Target, a NIPSNAP family protein from Acidobacteriota: MSRTVTRMSVGAALLLTGYFIGQASTREVVMAQQQTGTRVFELRTYTVPDATQLDMLNARFRDHTRRIFDRHGMTSIGYWTPIDTPNTLIYILAHPSQEEAKKHWAEFNADPEWQKVRTETREKGLTGVKTESRFLQPTDYSAIK

Starting minibinder: QQQKKVNEEDLDEDDIQMLEQFKDNPEAAKKYFATLKEMKGGNGDDDDEDDIMLQAYKQLLQQ

Structure prediction before any mutation:
């Protein structure tokens, strides 16, 4: 125990250890460092004028938008409708940072597949979407970080 | 302020947020407007939406 730990505490321990034991140890240290509070989350609230537009909005997310988010590094955490408020969709994305979020949003909005889908659904009547967004930093006790 | 800065009330909030994000990513803006023109130019003389978006974007750049 202390023998191995002593060697691991040499600077090379950053590469740790992993080394001797292996692969699992190295991988876990790297993953732990990458998990510690590096992501930001974006809470988005969409409201629409009626249930028909909510159905169209849900279908667009189900069939197109989530996949296009993934293509641009915008990770879906979840999608919900409030129990007590109609015509509303709430979802959360994870981004590597706020700066990357700005970049990924611009790239997403310029995506030709997204532009086509957005145009087609607007032509069918999905025209009243109102949007709010709020960036969140996870706490150290969050199950999702 | 009564400055006739017609906020393009024809644009929804997603449109405005998108244009704001293009201010810091001109390559994405170019791609967006090129695609928009291509979608319209296939048969389009529907230029209302293109003009509105482009005017709003230019206005944002001048701030």
């Amino acid at each position: 125990m202390s023998r191995t730990v002593t060697r691991m505490s040499v600077g090379a321990a950053l590469l740790l250890t992993g080394y001797f034991i292996g692969q699992a140890s190295t991988r876990e240290v790297v993953m732990a460092q990458q998990q510690t509070g590096t992501r930001v989350f974006e809470l988005r609230t969409y409201t629409v004028p009626d249930a028909t537009q909510l159905d169209m909005l849900n279908a667009r997310f189900r069939d197109h938008t989530r996949r296009i988010f993934d293509r641009h590094g915008m990770t879906s955490i979840g999608y919900w409708t409030p129990i007590d408020t109609p015509n509303t969709l709430i979802y959360i994305l994870a981004h590597p940072s706020q700066e990357e979020a700005k970049k990924h949003w611009a790239e997403f909005n310029a995506d030709p597949e997204w532009q086509k889908v957005r145009t087609e659904t607007r032509e069918k009547g999905l025209t009243g979407v109102k949007t709010e967004s709020r960036f969140l930093q996870p706490t150290d006790y969050s199950a999702i970080k | 302020q009564q400055q006739k800065k017609v906020n393009e009330e024809d644009l929804d909030e997603d449109d405005i947020q998108m244009l704001e994000q293009f201010k810091d990513n001109p390559e994405a803006a170019k791609k967006y407007f090129a695609t928009l023109k291509e979608m319209k130019g296939g048969n389009g003389d529907d230029d209302d939406e293109d003009d509105i978006m482009l005017q709003a974007y230019k206005q944002l750049l001048q701030q």

The site ran along a helical stretch of the target from Glu99 to Glu123, through the loop Thr127–Val129, and onto strand residues Arg44, Tyr46, Lys130 and Thr131. The starting binder, which served as the first lead, met it mainly with the first two of its three helices. All structures and binding outcomes here were computed, and none was measured.

## Mutant 1

Changing binder tyrosine 32 to arginine and glutamate 49 to tyrosine had a strongly negative predicted effect. Tyr32, in helix 2, had rested against target Ala110 and Gln115, while Glu49, in helix 3, had no stable partner. The mutant could not be placed reliably, but trading an aromatic ring for a charge may have spoiled that packing.

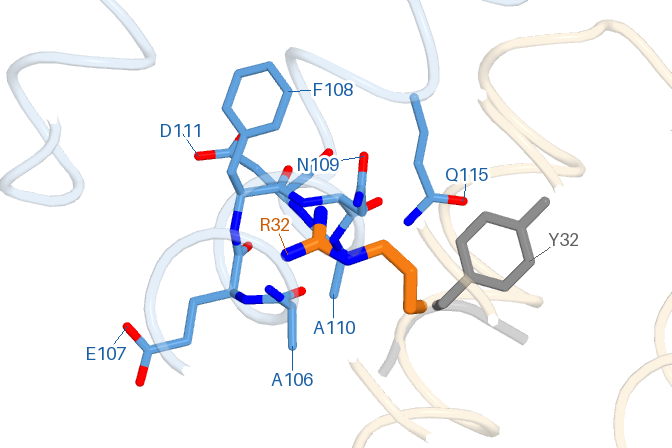
Tyrosine 32 to arginine, overlaid on the earlier pose near target Ala110 and Gln115, with the old side chain gray, the new one orange and the target blue. Throughout, dashed lines are the polar contacts of just the one model drawn; some don't hold up in repeat predictions, and the text doesn't count them.

## Mutant 2

With asparagine 25 to valine and threonine 35 to histidine, predicted binding was essentially unchanged. Loop residue 25 still touched target Ala106. His35 kept target Pro112 but lost Gln115, and binder Asp12 gave up its salt bridge to Arg118. Neither mutation was kept.

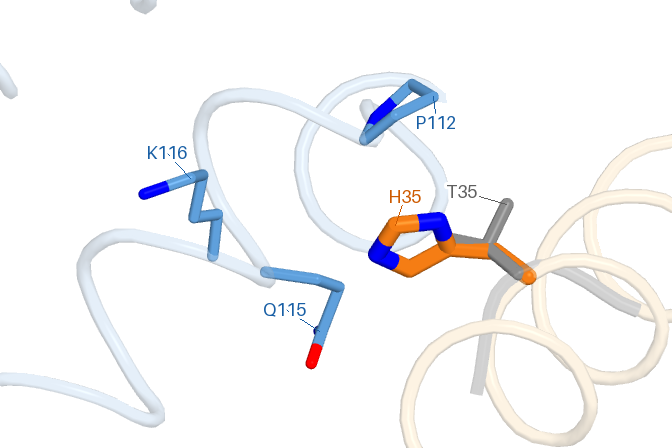
Threonine 35 to histidine beside target Pro112, Gln115 and Lys116.

## Mutant 3

Glutamine 17 to glutamate, tyrosine 32 to alanine, lysine 37 to arginine and methionine 39 to isoleucine together made the modelled interaction much weaker. No dependable pose emerged. Gln17 and Lys37 had made little or no contact, whereas Met39 had lain against target Gln115, Lys116 and Thr119. Removal of the Tyr32 ring was again a suspect, though not isolated.

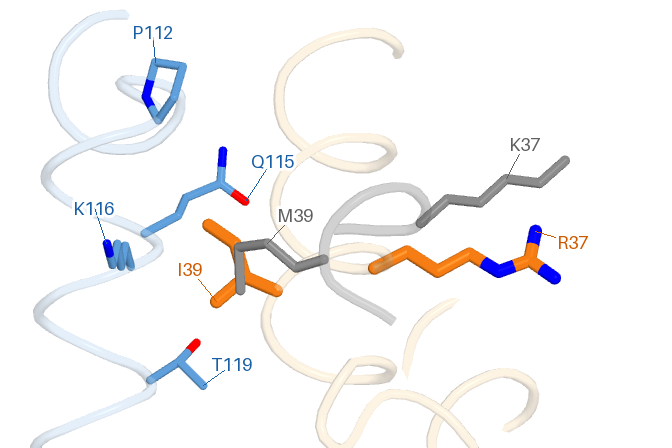
Methionine 39 to isoleucine and lysine 37 to arginine, overlaid on the earlier pose near target Gln115, Lys116 and Thr119.

## Mutant 4

Glutamate 13 to tyrosine, aspartate 14 to glutamine, aspartate 15 to glutamate and asparagine 25 to aspartate were predicted to be very damaging. At the start of helix 1, Glu13 had touched target Lys130, Asp14 had grazed Arg118, and Asp15 had paired with it. The new arrangement was uncertain, but thinning this acidic cluster plausibly suited the basic surface poorly.

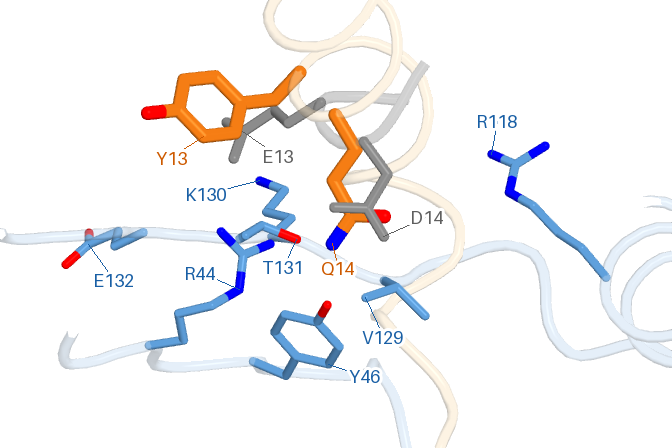
Aspartate 14 to glutamine and glutamate 13 to tyrosine, overlaid on the earlier pose near target Arg118, Lys130 and Thr131.

## Mutant 5

Combining aspartate 14 to arginine, methionine 18 to tryptophan, phenylalanine 22 to tyrosine and alanine 28 to valine sharply reduced predicted binding. The model found no convincing placement. Arg14 may have repelled target Arg118, and larger side chains at 18, 22 and 28 may have crowded the packing on target Ala106 and Asn109.

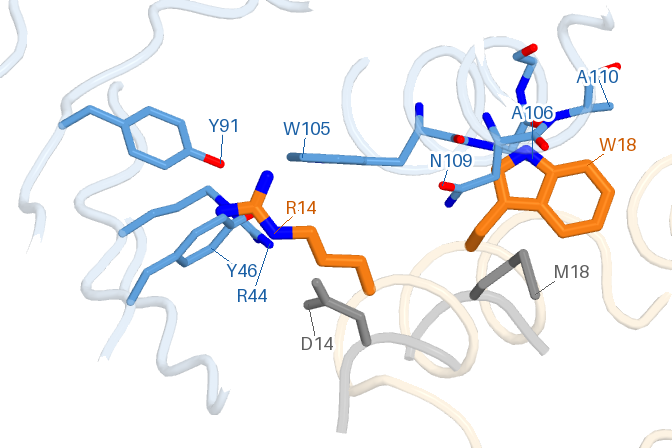
Aspartate 14 to arginine and methionine 18 to tryptophan, overlaid on the earlier pose near target Arg44, Tyr46 and Asn109.

## Mutant 6

For aspartate 15 to leucine with methionine 39 to glutamate, the predicted effect was strongly negative. The first removed a salt-bridge partner of target Arg118, and the second put a charge where methionine had covered Gln115, Lys116 and Thr119. Either could explain the lack of a reliable pose.

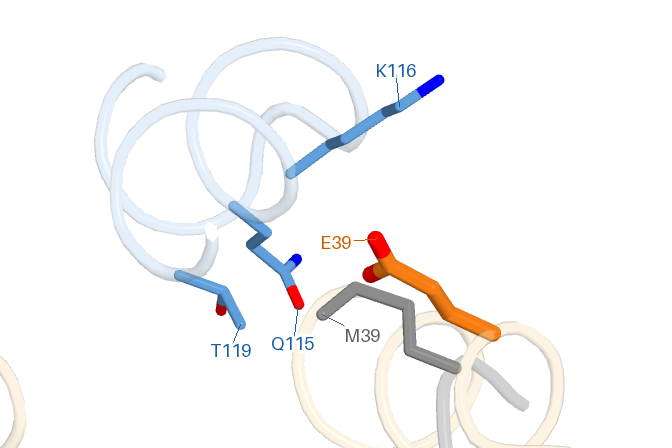
Methionine 39 to glutamate near target Gln115, Lys116 and Thr119.

## Mutant 7

The modelled interaction got far weaker with aspartate 14 to phenylalanine, methionine 18 to alanine, phenylalanine 22 to valine and glutamate 49 to asparagine. Phe14 leaned on target Arg118 but offered no opposite charge. Ala18 still touched Asn109, Val22 kept Ala106 but lost Asn109, and Asn49 found no partner. The smaller side chains probably left helix 1 loosely seated.

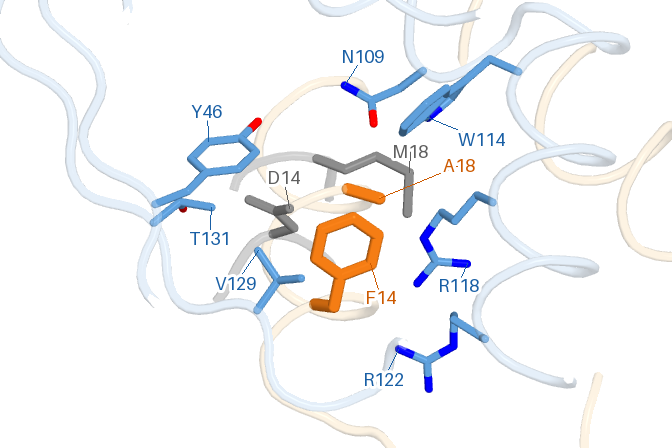
Aspartate 14 to phenylalanine and methionine 18 to alanine near target Asn109 and Arg118.

## Mutant 8

Glutamate 13 to aspartate, methionine 18 to phenylalanine, phenylalanine 22 to leucine and leucine 36 to glycine greatly reduced predicted binding. No trustworthy complex was available to explain this. A rigid ring may have fitted target Asn109 worse than Met18 did, and although Leu36 only brushed Gln115, glycine could have destabilized helix 2.

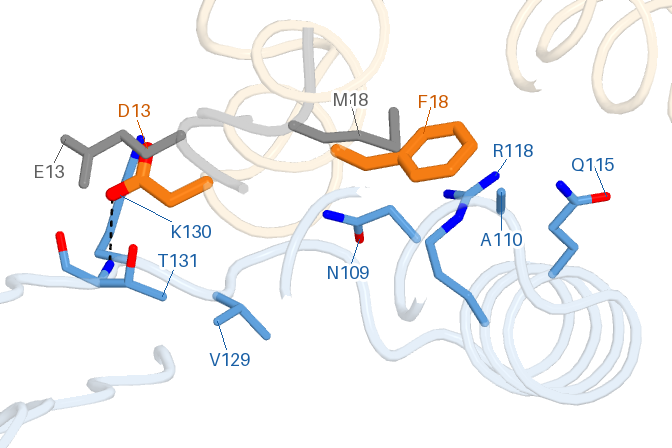
Glutamate 13 to aspartate and methionine 18 to phenylalanine near target Lys130 and Asn109.

## Mutant 9

Phenylalanine 22 to tryptophan, aspartate 24 to glutamate, leucine 36 to glutamine and methionine 39 to histidine were together predicted to be highly damaging. The binder's position became uncertain. Extra bulk beside target Ala106, or more polar side chains at 36 and 39 beside Gln115, might have been responsible.

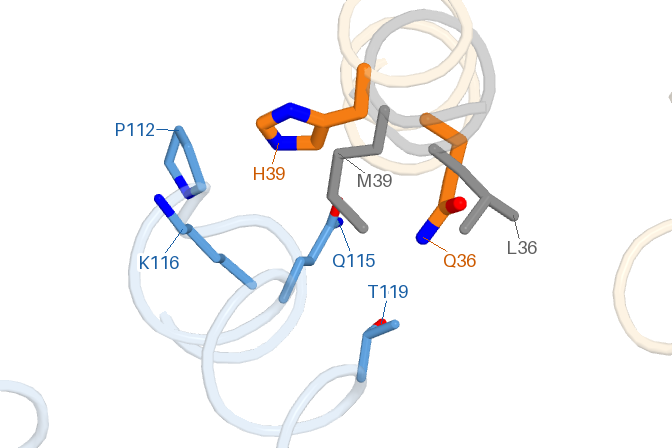
Methionine 39 to histidine and leucine 36 to glutamine near target Gln115, Lys116 and Thr119.

## Mutant 10

With phenylalanine 22 to leucine, asparagine 25 to tyrosine, methionine 39 to isoleucine and glutamate 49 to tyrosine, predicted binding was improved. Tyr25 reached beyond target Ala106 to Lys102 and Lys103, whose long aliphatic stems suit a ring, and hydrogen-bonded to the Lys103 backbone. Tyr49 engaged helix 3, hydrogen-bonding to target Arg118 and lying against Arg122. Leu22 retained only Ala106, and Ile39 kept methionine's partners.

Binder Leu36 also gained a backbone hydrogen bond to Gln115 and binder Lys40 a salt bridge to Glu123, while Asp12 lost Arg118. The tyrosines offered the likeliest explanation, although neither was tested alone. All four mutations entered the current lead, including Leu22, Ile39 and Tyr49, each seen earlier in a much poorer combination.

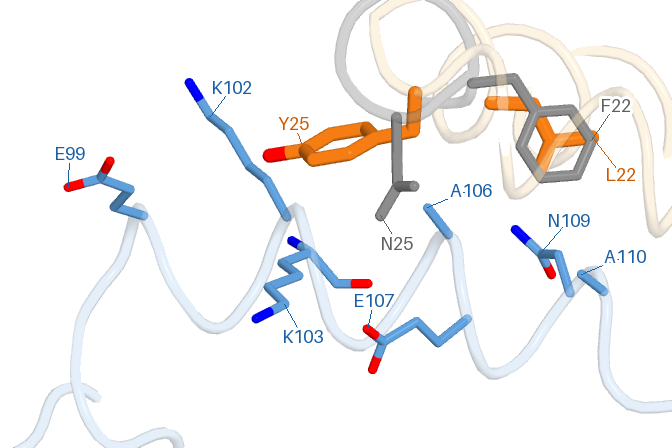
Asparagine 25 to tyrosine and phenylalanine 22 to leucine near target Lys102, Lys103 and Ala106.

## Mutant 11

Aspartate 12 to tryptophan and aspartate 14 to tyrosine made the modelled interaction much weaker. In the current lead, these acids formed salt bridges with target Arg122 and Arg118, respectively. The rings merely packed on those arginines, although Tyr14 hydrogen-bonded to Asn109. The binder shifted and lost the polar contacts of its residues 36, 40 and 49, suggesting that aromatic bulk could not replace charge here.

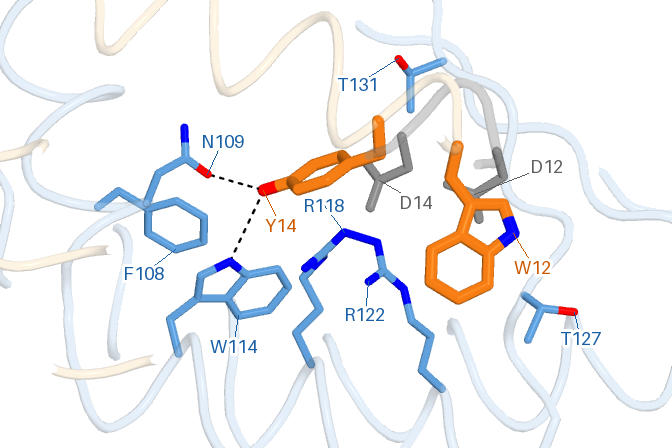
Aspartate 14 to tyrosine and aspartate 12 to tryptophan near target Asn109, Arg118 and Arg122.

## Mutant 12

A large fall in predicted binding followed methionine 18 to lysine, leucine 22 to serine, threonine 35 to leucine and lysine 40 to isoleucine. The pose was unresolved. Lys18 would have brought positive charge near target Arg118, Ser22 offered Ala106 little nonpolar surface, and Ile40 could not pair with Glu123.

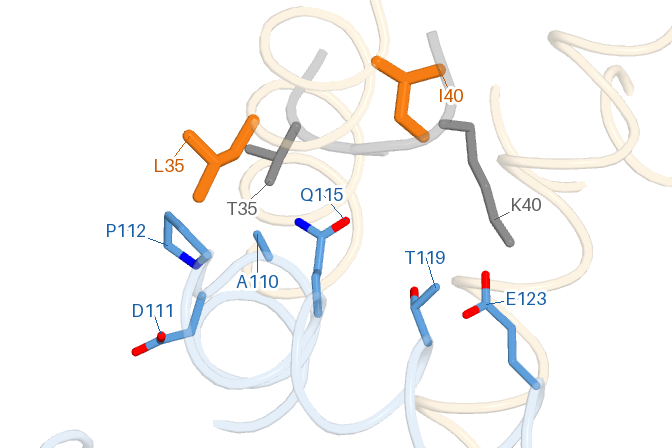
Threonine 35 to leucine and lysine 40 to isoleucine, overlaid on the earlier pose near target Pro112, Gln115 and Glu123.

## Mutant 13

The predicted effect of glutamine 21 to phenylalanine and lysine 31 to isoleucine was strongly negative. Phe21 touched target Lys102, Trp105 and Ala106 but sacrificed glutamine's hydrogen bond to Asn109. Ile31 kept target Ala110 and lost Pro112. The added nonpolar contact apparently did not repay those losses.

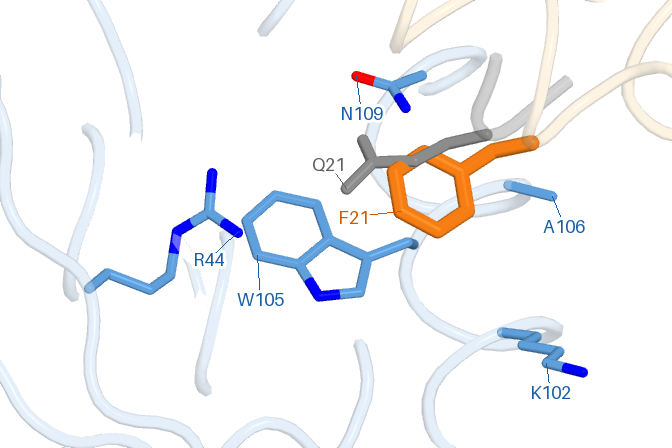
Glutamine 21 to phenylalanine near target Lys102, Trp105, Ala106 and Asn109.

## Mutant 14

Glutamate 13 to histidine with alanine 28 to threonine was predicted to be advantageous. Glu13 had only packed on target Lys130. His13 kept that contact, hydrogen-bonded to both the side chain and backbone of Thr131, and paired its own backbone with that of Val129. Thr28 touched Ala106 just as alanine had, so histidine's fit to the strand edge was the more probable cause.

Binder Asp12 settled against Val129, and binder Asp47 replaced Asp12 and Asp15 as the salt-bridge partner of Arg122. Less favorably, Lys40 came near that like-charged arginine and Lys31 left Pro112. Both mutations joined the current lead.

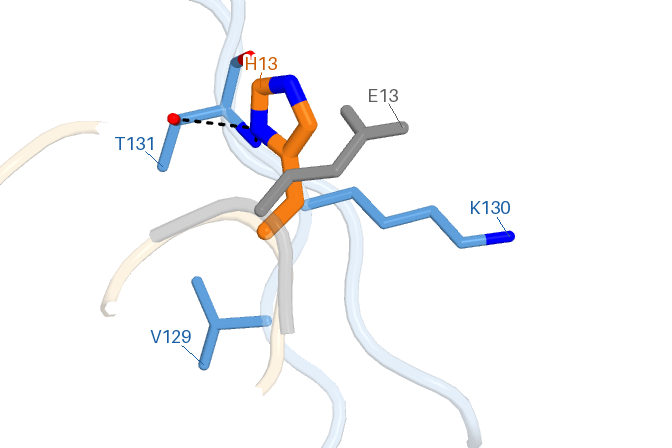
Glutamate 13 to histidine beside target Val129, Lys130 and Thr131, with the old binder overlaid on the new pose.

## Mutant 15

Predicted binding was reduced by aspartate 12 to glutamate and threonine 28 to leucine. Asp12 had nestled against target Thr127–Val129, hydrogen-bonding to the Val129 backbone. The longer Glu12 reached Arg122 and kept only Thr127 of that loop. Binder His13 and Asp14 lost their backbone bonds to Val129, and His13 a bond to Thr131. Leu28 added contacts with Glu107 and Ala110.

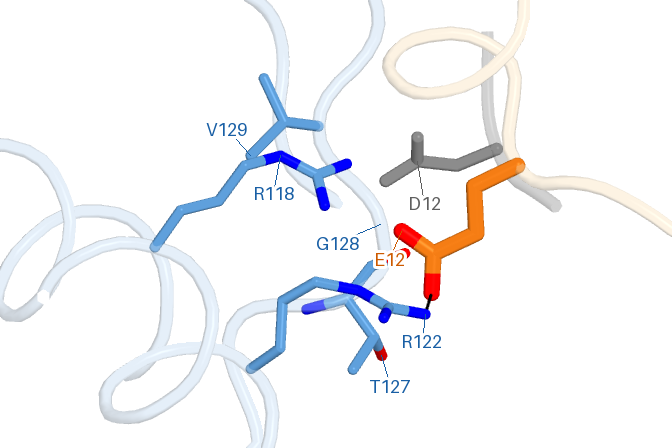
Aspartate 12 to glutamate near target Arg122 and Thr127–Val129.

## Mutant 16

Glutamate 8 to glutamine, methionine 18 to asparagine, tyrosine 25 to glutamine and glutamine 55 to tryptophan weakened the modelled interaction. Positions 8 and 55 stayed out of steady contact. Asn18 hydrogen-bonded to target Asn109 but lost Arg118, while Gln25 let go of Lys102 and Lys103. Binder Asp14, Leu36 and Asp47 also lost polar contacts, which a new Asp12 salt bridge to Arg118 seemingly could not offset.

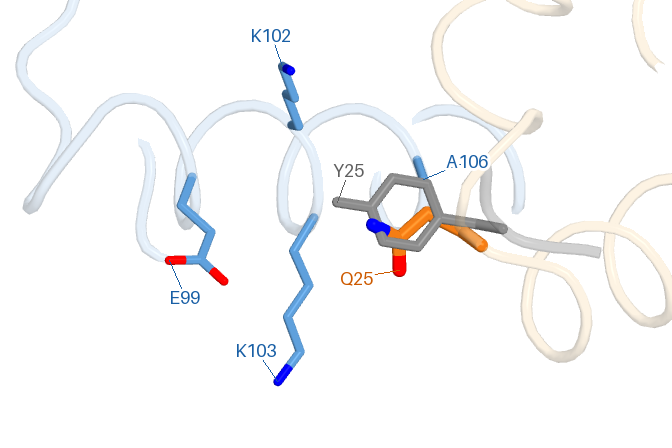
Tyrosine 25 to glutamine near target Lys102, Lys103 and Ala106.

## Mutant 17

Histidine 13 to alanine, glutamine 17 to tryptophan, tyrosine 49 to glutamate and glutamine 59 to asparagine had a negative predicted effect. Ala13 lost hold of the target strand, and Glu49 engaged neither Arg118 nor Arg122 despite its charge. Trp17 found target Trp105, but the binder moved, and Asp12 left the target loop for Arg122. This was consistent with His13 and Tyr49 acting as anchors.

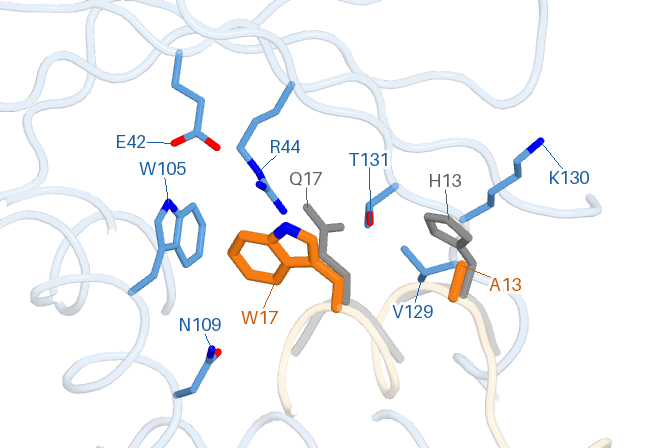
Histidine 13 to alanine and glutamine 17 to tryptophan near target Trp105 and Val129–Thr131.

## Mutant 18

Aspartate 14 to leucine, threonine 35 to histidine, isoleucine 39 to glutamine and alanine 56 to phenylalanine were predicted to be severely damaging. No credible pose remained. His35 had been tolerated in mutant 2 and Ala56 had no steady target contact, so suspicion fell on losing the Asp14 salt bridge to target Arg118 and the Ile39 packing.

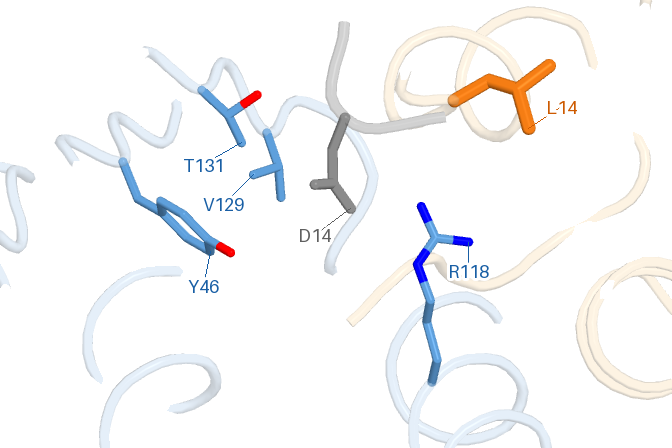
Aspartate 14 to leucine, overlaid on the earlier pose near target Arg118, Val129 and Thr131.

## Mutant 19

Glutamate 9 to lysine with threonine 28 to leucine left predicted binding about the same. Lys9 made no steady contact, and Leu28 again spread across target Ala106, Glu107 and Ala110. Since leucine was tolerated here, Glu12 probably caused the decline in mutant 15. The current lead was retained.

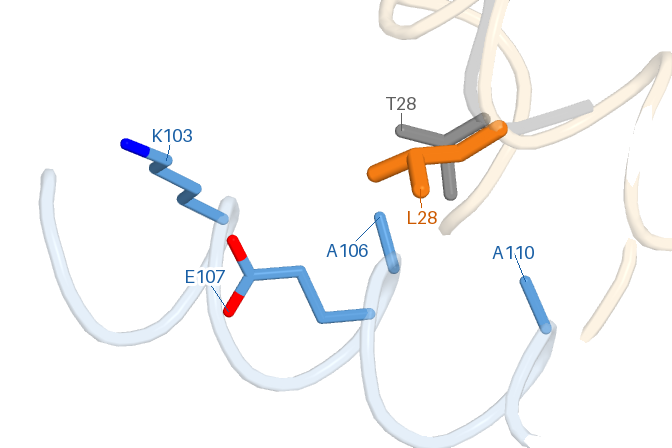
Threonine 28 to leucine near target Ala106, Glu107 and Ala110.

## The design and its target

Mutant 14 was the best overall, with a confidently modelled interface and far better predicted binding than the start. It carried His13, Leu22, Tyr25, Thr28, Ile39 and Tyr49.

Final sequence: QQQKKVNEEDLDHDDIQMLEQLKDYPETAKKYFATLKEIKGGNGDDDDYDDIMLQAYKQLLQQ

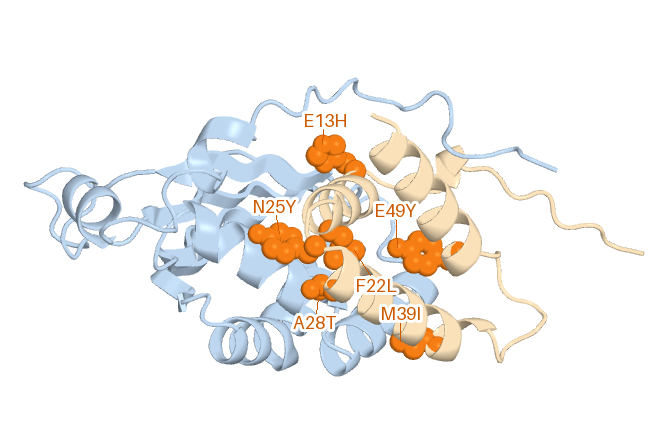
The final complex, with the target pale blue, the binder pale orange and side chains differing from the start as orange spheres.

Although mutations were always tested in groups, the predictions favored a consistent pattern. At binder positions 12–15, they preferred a short aspartate at 12 against the target loop, histidine at 13 bonding to Thr131, and aspartates at 14 and 15 facing Arg118. Along the target's helical face, they favored Met18 and hydrogen-bonding Gln21 at Asn109, leucine at 22 on Ala106, and aromatic Tyr25 and Tyr32 at Lys102–Lys103 and Ala110–Gln115. A nonpolar residue suited position 39 near Thr119, while Lys40, Asp47 and Tyr49 engaged target Glu123, Arg122 and Arg118. Positions 28 and 35 allowed some variation.

The predictions argued against removing the charge at 14, lengthening residue 12, making 39 polar, dropping the ring at 32, or trading the hydrogen bonds and salt bridges at 12, 14 and 21 for aromatic bulk.